# Antibody side chains against an N-acetyltransferase

The target is an N-acetyltransferase from the FCB group.

Target sequence: MVNHDIKLSEQDHKGRAYLEIDGQTRAEMTYSLAGSKLLIIDHTEVDESLQGQGVGRKLLDKVIELVRERKLKVLPLCPYAKAQFEKDENIQDVLRGK

Starting antibody Fv, numbered sequentially along each chain: VH: QVQLTESGPGLVAPSQSLSITCTVSGFSLTRSPIHWVRQPPGKGLEWLVVIWSDGQKSYNSALKSRLSISKDNSKSQVFLKMNSLQTDDTAMYYCARGLHAGYWGQGTTLTVSS VL: DIELTQSPATLSVTPGDSVSLSCRASQSVDVLLHWYQQKSHESPRLLIKYASLLESGIPSRFSGSGSGTDFTLSINSVETEDFGMYFCQQIYGGPYTFGGGTKLEIK

Predicted starting complex, target first:
Amino acid sequence: MVNHDIKLSEQDHKGRAYLEIDGQTRAEMTYSLAGSKLLIIDHTEVDESLQGQGVGRKLLDKVIELVRERKLKVLPLCPYAKAQFEKDENIQDVLRGK
Amino acid sequence: QVQLTESGPGLVAPSQSLSITCTVSGFSLTRSPIHWVRQPPGKGLEWLVVIWSDGQKSYNSALKSRLSISKDNSKSQVFLKMNSLQTDDTAMYYCARGLHAGYWGQGTTLTVSS
Amino acid sequence: DIELTQSPATLSVTPGDSVSLSCRASQSVDVLLHWYQQKSHESPRLLIKYASLLESGIPSRFSGSGSGTDFTLSINSVETEDFGMYFCQQIYGGPYTFGGGTKLEIK
């Protein structure tokens, strides 16, 4: 998967970054906005047919873009997001507690 | 529509082993963690174990020597096994999806009795 | 293990009263605490996630507050459908323990 835009949608304190192909959501990363400064990444979902193509990281990058725009901190609860933050020092500045 | 359904043996003798199955639909097990929680009659909720999307597992520390959890992603099934059953293992057993458990099965009752 | 202590164990009220239920953690769990309602013969129902975020479909008379070790679930103007058990759960660290519950009952 290389040429499809990652979209954002957000309602109240819930949001997601997602990939849509032919009107169907095929991957998403959901988050919750807690208070005025915290974004919690709580779920990552990538269709099996899209796994191994870097889609999960593209979702995360879109969420991090939002985090930087709004000057938030991130608490990554889902295992995928947690592992990405652990291995990439360039995004660790947005982690809660750093 | 997300659904979880527990199935198990109902009645088991002490010292035997239990196997309970959680069958899921409306989502993939590669995408969501599944928890097991039990509730003895008239009592509160006791968290037992989680299997994460990637297969990592975390257990209730008091029960971990007797519990195991596994899953079959292609069959959309999660399996809970508990060894050395005693009468105080009598409870309703639930499976639930996600970190904030927004989706629960209806539960299956286990009675451990001679 | 992180212990959650709920108080009171039982709370008897008249419909229309406003009430608060307490959950105290044995160590900080940040905001990683959820509240559930359980009515007789039903599965638990998620009310509040991450201490203060109202789950979709839950009436706005429910609210949550707190962080660290002290958490409160508030019900503004209790309705007859609100009677039942209430449980807190922490997801800060495994094992992901529940509190012992508070029974909300009609006076």

All structures and binding changes here are computed predictions, not measurements.

## Design 1

Relative to the parent, the best design so far, heavy Ser32→Tyr seems to disfavor complex formation. The serine in CDR-H1 only grazes target His43. With tyrosine the complex cannot be placed reliably, so the ring may not fit these surroundings.

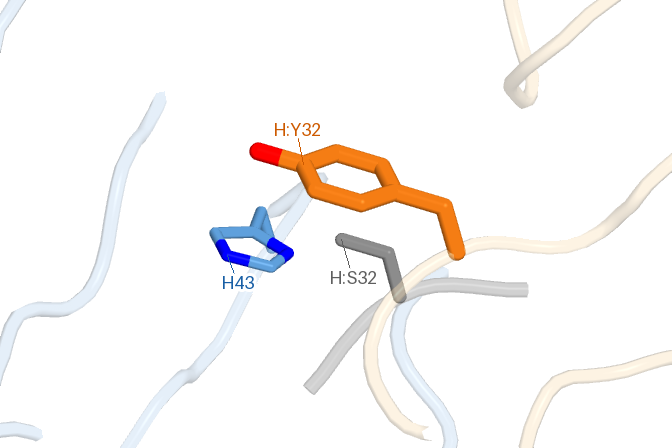
Heavy Ser32→Tyr beside target His43, with the old side chain gray, the new one orange and target residues blue. Only one of the repeated predictions is pictured each time, with dashes for its possible hydrogen bonds; the text goes by what most predictions agree on, which may be fewer bonds.

## Design 2

With heavy Arg31→Trp + light Leu32→Tyr + light Ser56→Ala, binding is expected to decrease. Heavy Arg31 forms salt bridges with target Glu45 and Asp47, light Leu32 rests against target Leu75 and Leu77, and light Ser56 brushes target Lys14. The new arrangement is uncertain; lost charge pairing or added bulk could be responsible.

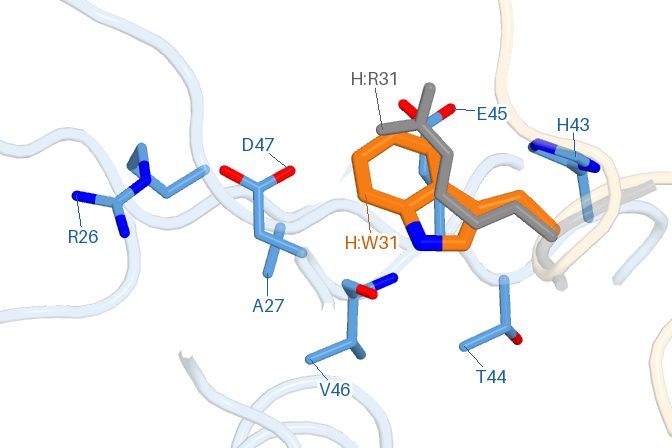
Heavy Arg31→Trp, laid onto the parent's pose, near target His43, Glu45 and Asp47.

## Design 3

The heavy Trp52→Val + heavy His100→Asn + light Leu53→Val variant should bind less tightly than the parent. The original residues cover target Pro79, Asp42 and the His13/Ala34 pair, respectively. All three replacements are smaller and may leave gaps, though no dependable pose emerges.

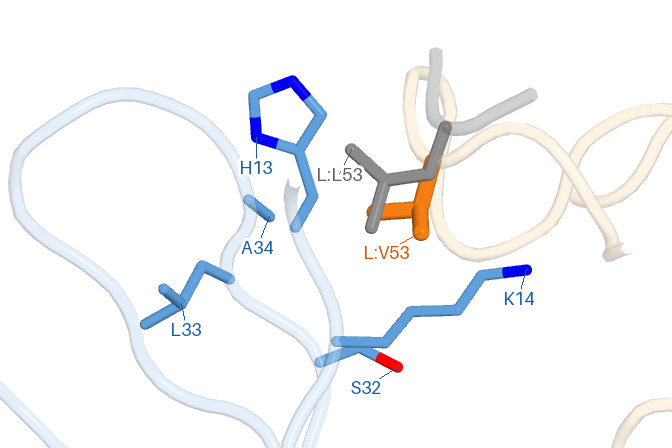
Light Leu53→Val near target His13 and Ala34.

## Design 4

For heavy Thr30→Lys + heavy Arg31→Phe + heavy Leu99→Val + light Tyr92→Lys, the predicted change in binding is a large increase. This becomes the parent.

Heavy Thr30 only skims target Gln51, whereas the longer, positive lysine hydrogen-bonds to it and forms a salt bridge with target Glu48. Heavy Phe31 gives up arginine's salt bridges and backbone hydrogen bond but lies across target Thr44, Glu45, Val46 and Gln51. Even a polar strand offers carbon surface for a ring to cover.

Heavy Val99 still meets target Asp42 and Leu77, light position 92 makes no lasting contact either way, and heavy Arg97 gains a hydrogen bond to target His43. The CDR-H1 swaps are plausible contributors, but none is tested alone.

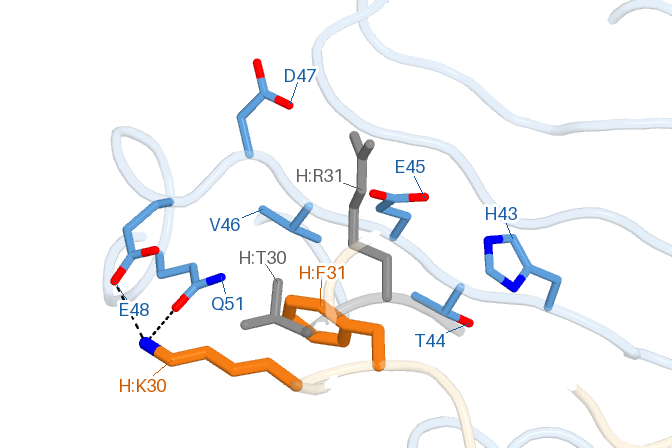
Heavy Arg31→Phe + heavy Thr30→Lys along target Thr44 to Glu48 and Gln51.

## Design 5

Light Val31→Ser + light Ser56→Arg + light Ile91→Ser seems to disfavor complex formation strongly, and the pose becomes unclear. Light Ser56 hydrogen-bonds to target Lys14, which could repel an arginine. The new serines also remove hydrophobic surface at glancing contacts with target Leu38, Ile40 and Leu77. The parent stays.

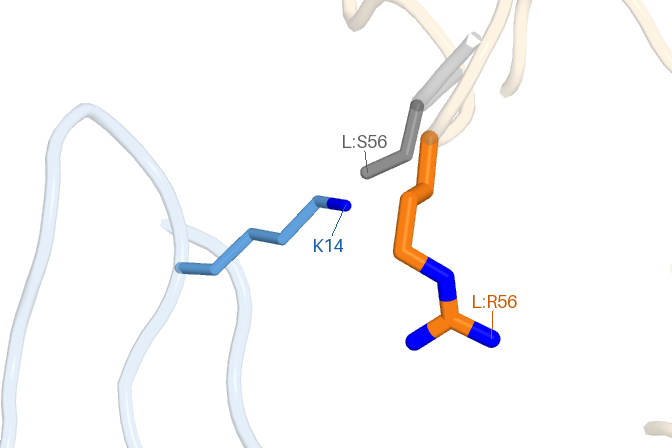
Light Ser56→Arg, laid onto the parent's pose, beside target Lys14.

## Design 6

With heavy Lys30→Glu + light Asp30→Glu + light Leu32→Phe, binding is expected to fall sharply. The heavy swap puts a negative charge where lysine pairs with target Glu48. The light swaps lengthen the partner of target Arg96 and enlarge that of target Leu75. Repulsion or crowding is plausible, but the modelled complex is too uncertain to tell.

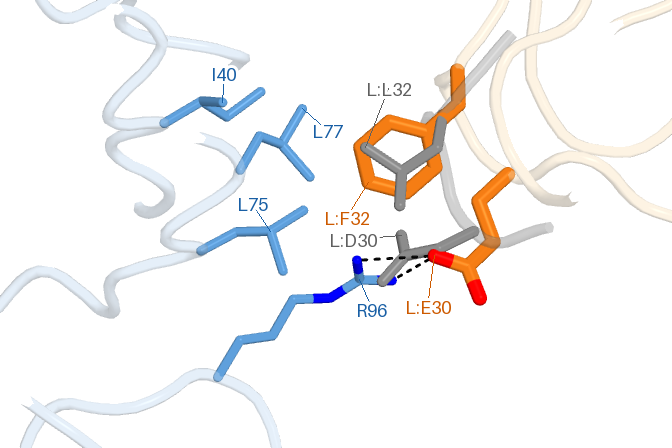
Light Leu32→Phe + light Asp30→Glu near target Leu75, Leu77 and Arg96.

## Design 7

The heavy Phe31→Leu + heavy Arg97→His + light Asp30→Trp + light Leu53→Ser variant should bind far less tightly. It removes the ring over target Thr44 to Val46, the arginine bonded to target His43, the charge paired with target Arg96 and the leucine against target His13. With no trustworthy pose, these losses cannot be separated.

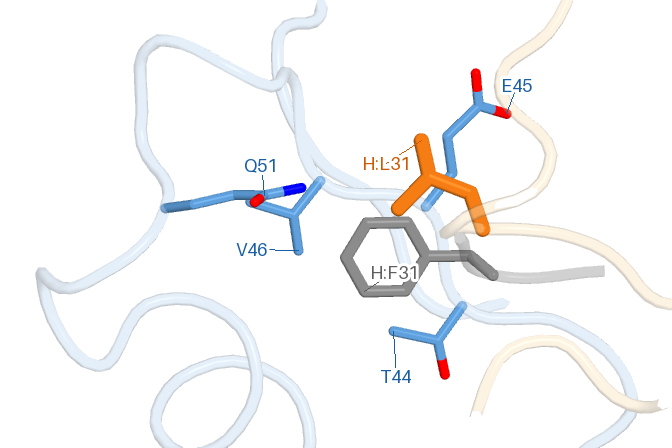
Heavy Phe31→Leu near target Thr44, Glu45, Val46 and Gln51.

## Design 8

For heavy Ser53→Asp + light Asp30→Thr + light Leu32→Lys + light Leu53→Glu, the prediction is a large drop in binding. Charges replace neutral residues against target Pro79, Leu75 and His13, and threonine cannot form the salt bridge to target Arg96. The geometry is unresolved, but burying unpaired charges is generally costly.

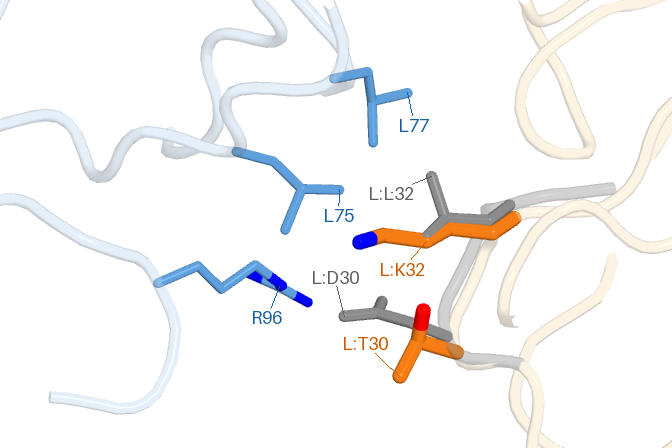
Light Leu32→Lys + light Asp30→Thr, laid onto the parent's pose, near target Leu75, Leu77 and Arg96.

## Design 9

Relative to the parent, light Tyr50→Phe seems to disfavor complex formation. Both rings sit against target Ser32, Ile40 and Leu77. Farther off, however, heavy Lys30 loses its hydrogen bond to target Gln51, and heavy Phe31 loses touch with target Thr44 and Gln51. The hydroxyl may help seat the antibody, though its local contacts do not show how.

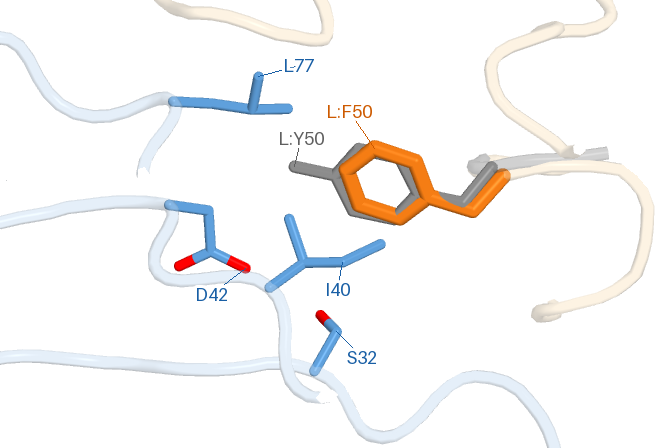
Light Tyr50→Phe among target Ser32, Ile40, Asp42 and Leu77.

## Design 10

With light Tyr50→Gln, binding is expected to decrease greatly, and no convincing pose remains. Glutamine can hydrogen-bond but lacks a broad face to cover target Ile40 and Leu77. Since phenylalanine costs less, the ring probably matters more than polarity at this CDR-L2 position.

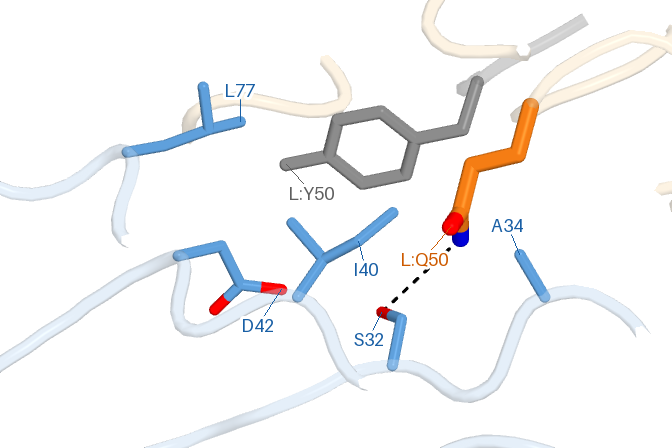
Light Tyr50→Gln near target Ser32, Ile40 and Leu77.

## Design 11

The heavy Ser32→Tyr variant should bind more tightly than the parent, and replaces it. Where serine only grazes target His43, tyrosine both leans against it and hydrogen-bonds to it.

Heavy Phe31 gains a backbone hydrogen bond to target His43, heavy Asp54 reaches target Pro79, and light Tyr50 hydrogen-bonds to target Asp42. In exchange, heavy Lys30 and Phe31 let go of target Gln51, and the latter also leaves target Thr44.

The same swap fares worse in design 1, so its value appears to depend on the swaps from design 4, perhaps the neighboring heavy Phe31.

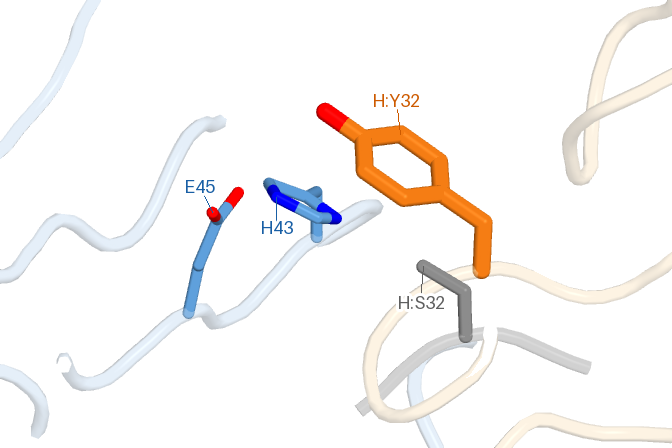
Heavy Ser32→Tyr beside target His43 and Glu45.

## Design 12

For light Tyr50→Lys, the predicted change in binding is a large decrease, with the pose left in doubt. Lysine could in principle pair with target Asp42, tyrosine's hydrogen-bond partner. Like glutamine, though, it probably cannot replace the ring against target Ile40 and Leu77.

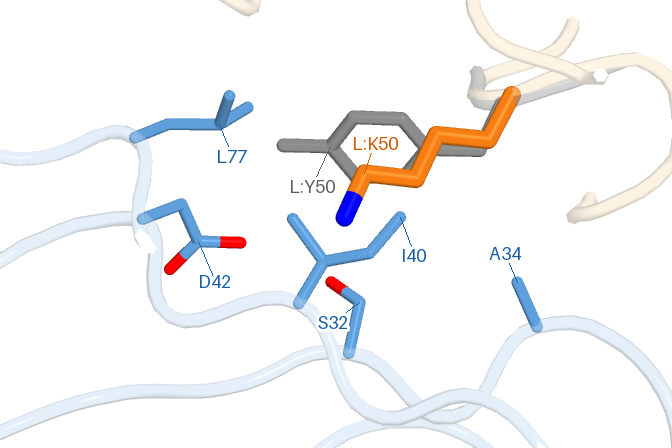
Light Tyr50→Lys, laid onto the parent's pose, near target Ile40, Asp42 and Leu77.

## Design 13

Heavy Phe31→Met + heavy Tyr32→Met + light Leu53→His + light Leu54→Met seems to disfavor complex formation strongly. Flexible chains replace the rings at target His43, Glu45 and Val46, removing tyrosine's hydroxyl too. The light swaps alter the leucine against target His13 and Ala34 and its neighbor, whose backbone bonds to that histidine. The lost rings may matter, but no reliable structure confirms it.

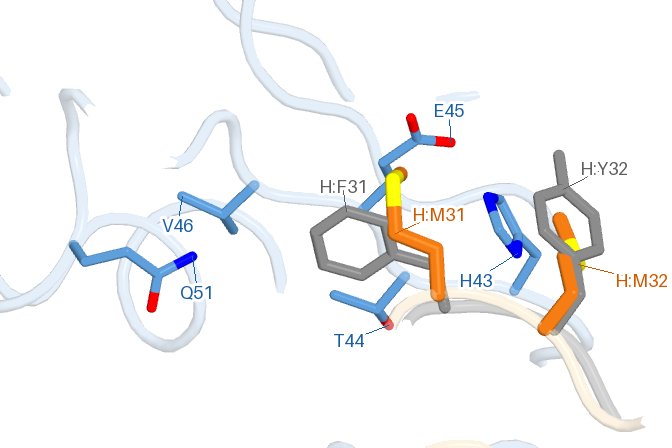
Heavy Phe31→Met + heavy Tyr32→Met, laid onto the parent's pose, near target His43, Glu45 and Val46.

## Design 14

With heavy Leu29→Val + heavy Asp54→Asn + light Pro95→Ile, binding is expected to increase, and all three swaps carry forward. Heavy position 54 meets target Pro79 before and after, while the other two make no persistent target contact. The contacts do not explain the gain. A neutral amide may suit the nonpolar proline better, or the other swaps may reshape their loops.

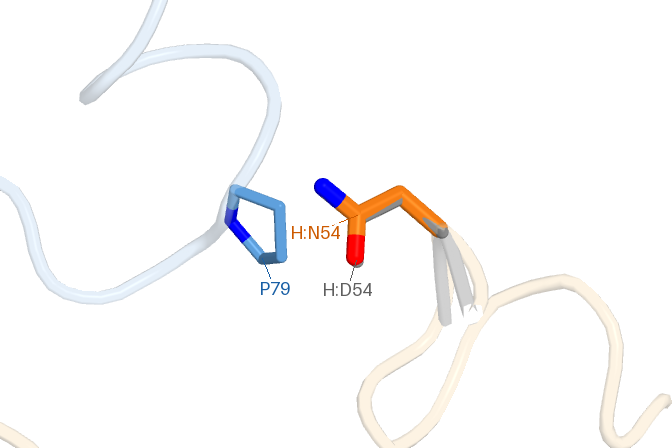
Heavy Asp54→Asn beside target Pro79.

## Design 15

The heavy Asn54→Met variant should bind far less tightly than the parent. Methionine contacts target Thr44 instead of Pro79, and light Tyr50 loses its hydrogen bond to target Asp42. The longer chain may shift the whole antibody, suggesting that this CDR-H2 position suits short residues such as asparagine or aspartate.

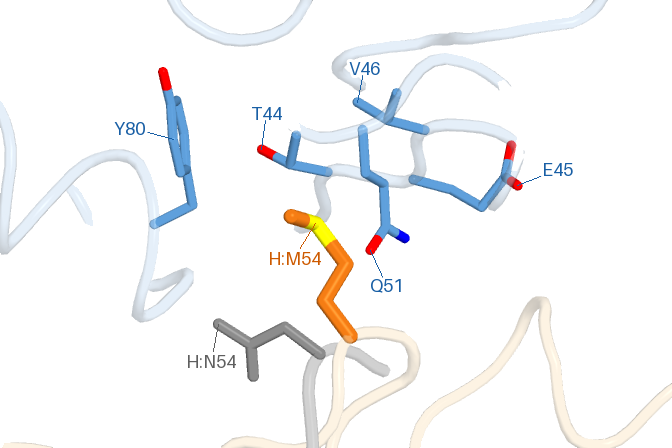
Heavy Asn54→Met, with the parent laid onto the new pose, near target Thr44, Glu45 and Tyr80.

## Design 16

For heavy Phe31→Asn + light Tyr50→Asn + light Leu53→Gln, the prediction is a steep decline in binding, without a settled pose. Amides replace the side chains covering target Glu45/Val46, Ile40/Leu77 and His13/Ala34. Given the single swaps at light position 50, losing that ring alone might suffice.

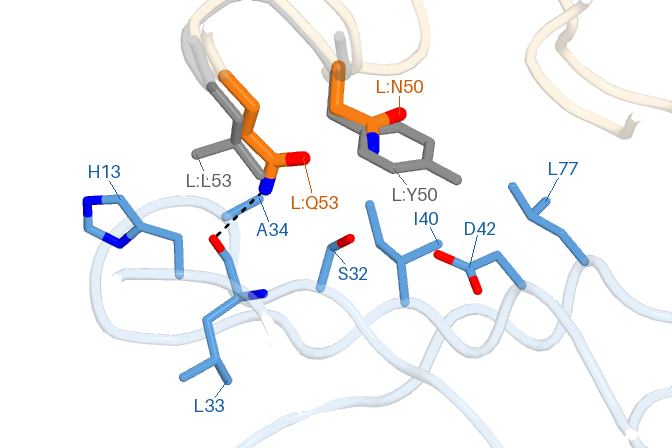
Light Tyr50→Asn + light Leu53→Gln near target His13, Ala34, Ile40 and Leu77.

## Design 17

Relative to the parent, heavy Phe31→Ser + heavy Tyr32→Asn + heavy Pro33→Glu + heavy Gly102→Glu seems to disfavor complex formation. Heavy Ser31 hydrogen-bonds to target Glu45 but no longer covers Val46, and heavy Asn32 only brushes target His43. Heavy Glu33 skims target Pro79, while heavy Glu102 finds no stable partner. The new hydrogen bond apparently does not repay two lost rings and two added charges.

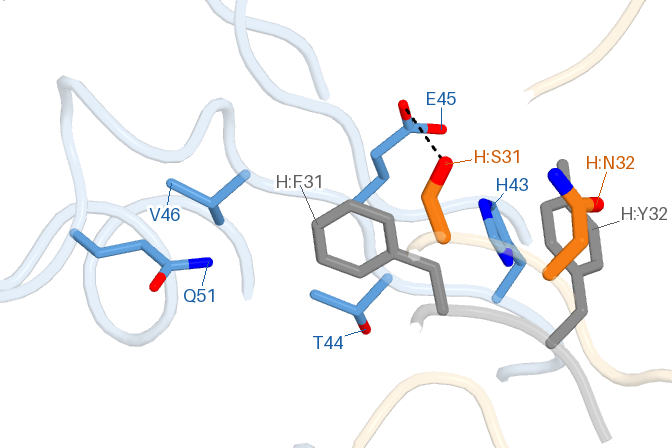
Heavy Phe31→Ser + heavy Tyr32→Asn near target His43, Glu45 and Val46.

## What the target wants

The best overall is design 14, which also carries the swaps of designs 4 and 11. It has a confidently modelled interface and is predicted to bind far better than the starting antibody.

Final sequence: VH: QVQLTESGPGLVAPSQSLSITCTVSGFSVKFYPIHWVRQPPGKGLEWLVVIWSNGQKSYNSALKSRLSISKDNSKSQVFLKMNSLQTDDTAMYYCARGVHAGYWGQGTTLTVSS VL: DIELTQSPATLSVTPGDSVSLSCRASQSVDVLLHWYQQKSHESPRLLIKYASLLESGIPSRFSGSGSGTDFTLSINSVETEDFGMYFCQQIKGGIYTFGGGTKLEIK

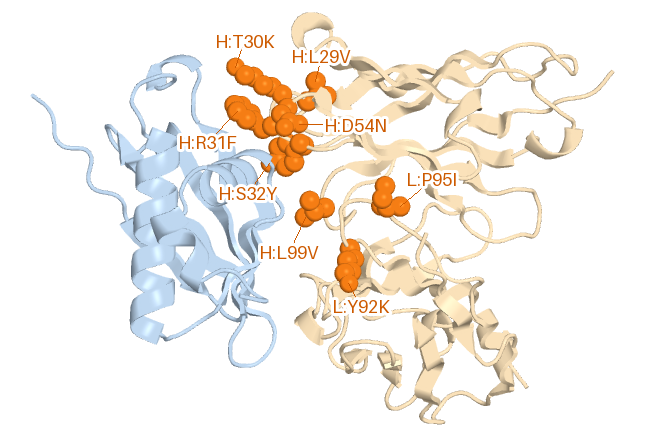
The whole final complex, with the target pale blue, the antibody pale orange and side chains that differ from the start as orange spheres.

On the heavy chain, the predictions favor rings along the target's strand: Phe31 over target Glu45 and Val46 and, in that setting, Tyr32 hydrogen-bonded to target His43. Heavy Trp52 and a short Asn54 meet the helical target Pro79, while a compact heavy Val99 contacts target Asp42 and Leu77. Heavy Lys30 remains, but its salt bridge is not among the final contacts.

On the light chain, the clearest preference is Tyr50, whose ring covers target Ser32, Ile40 and Leu77 while it hydrogen-bonds to target Asp42. Light Leu32 and Leu53 supply medium-sized hydrophobic chains for target Leu75 and His13/Ala34, and a negative light Asp30 pairs with target Arg96. These three are only ever changed alongside other positions, so the evidence for them is weaker.

The predictions argue against replacing light Tyr50 or lengthening heavy Asn54. More tentatively, they disfavor removing the CDR-H1 rings, putting charges against nonpolar patches, and placing like charges beside target Lys14 or Glu48.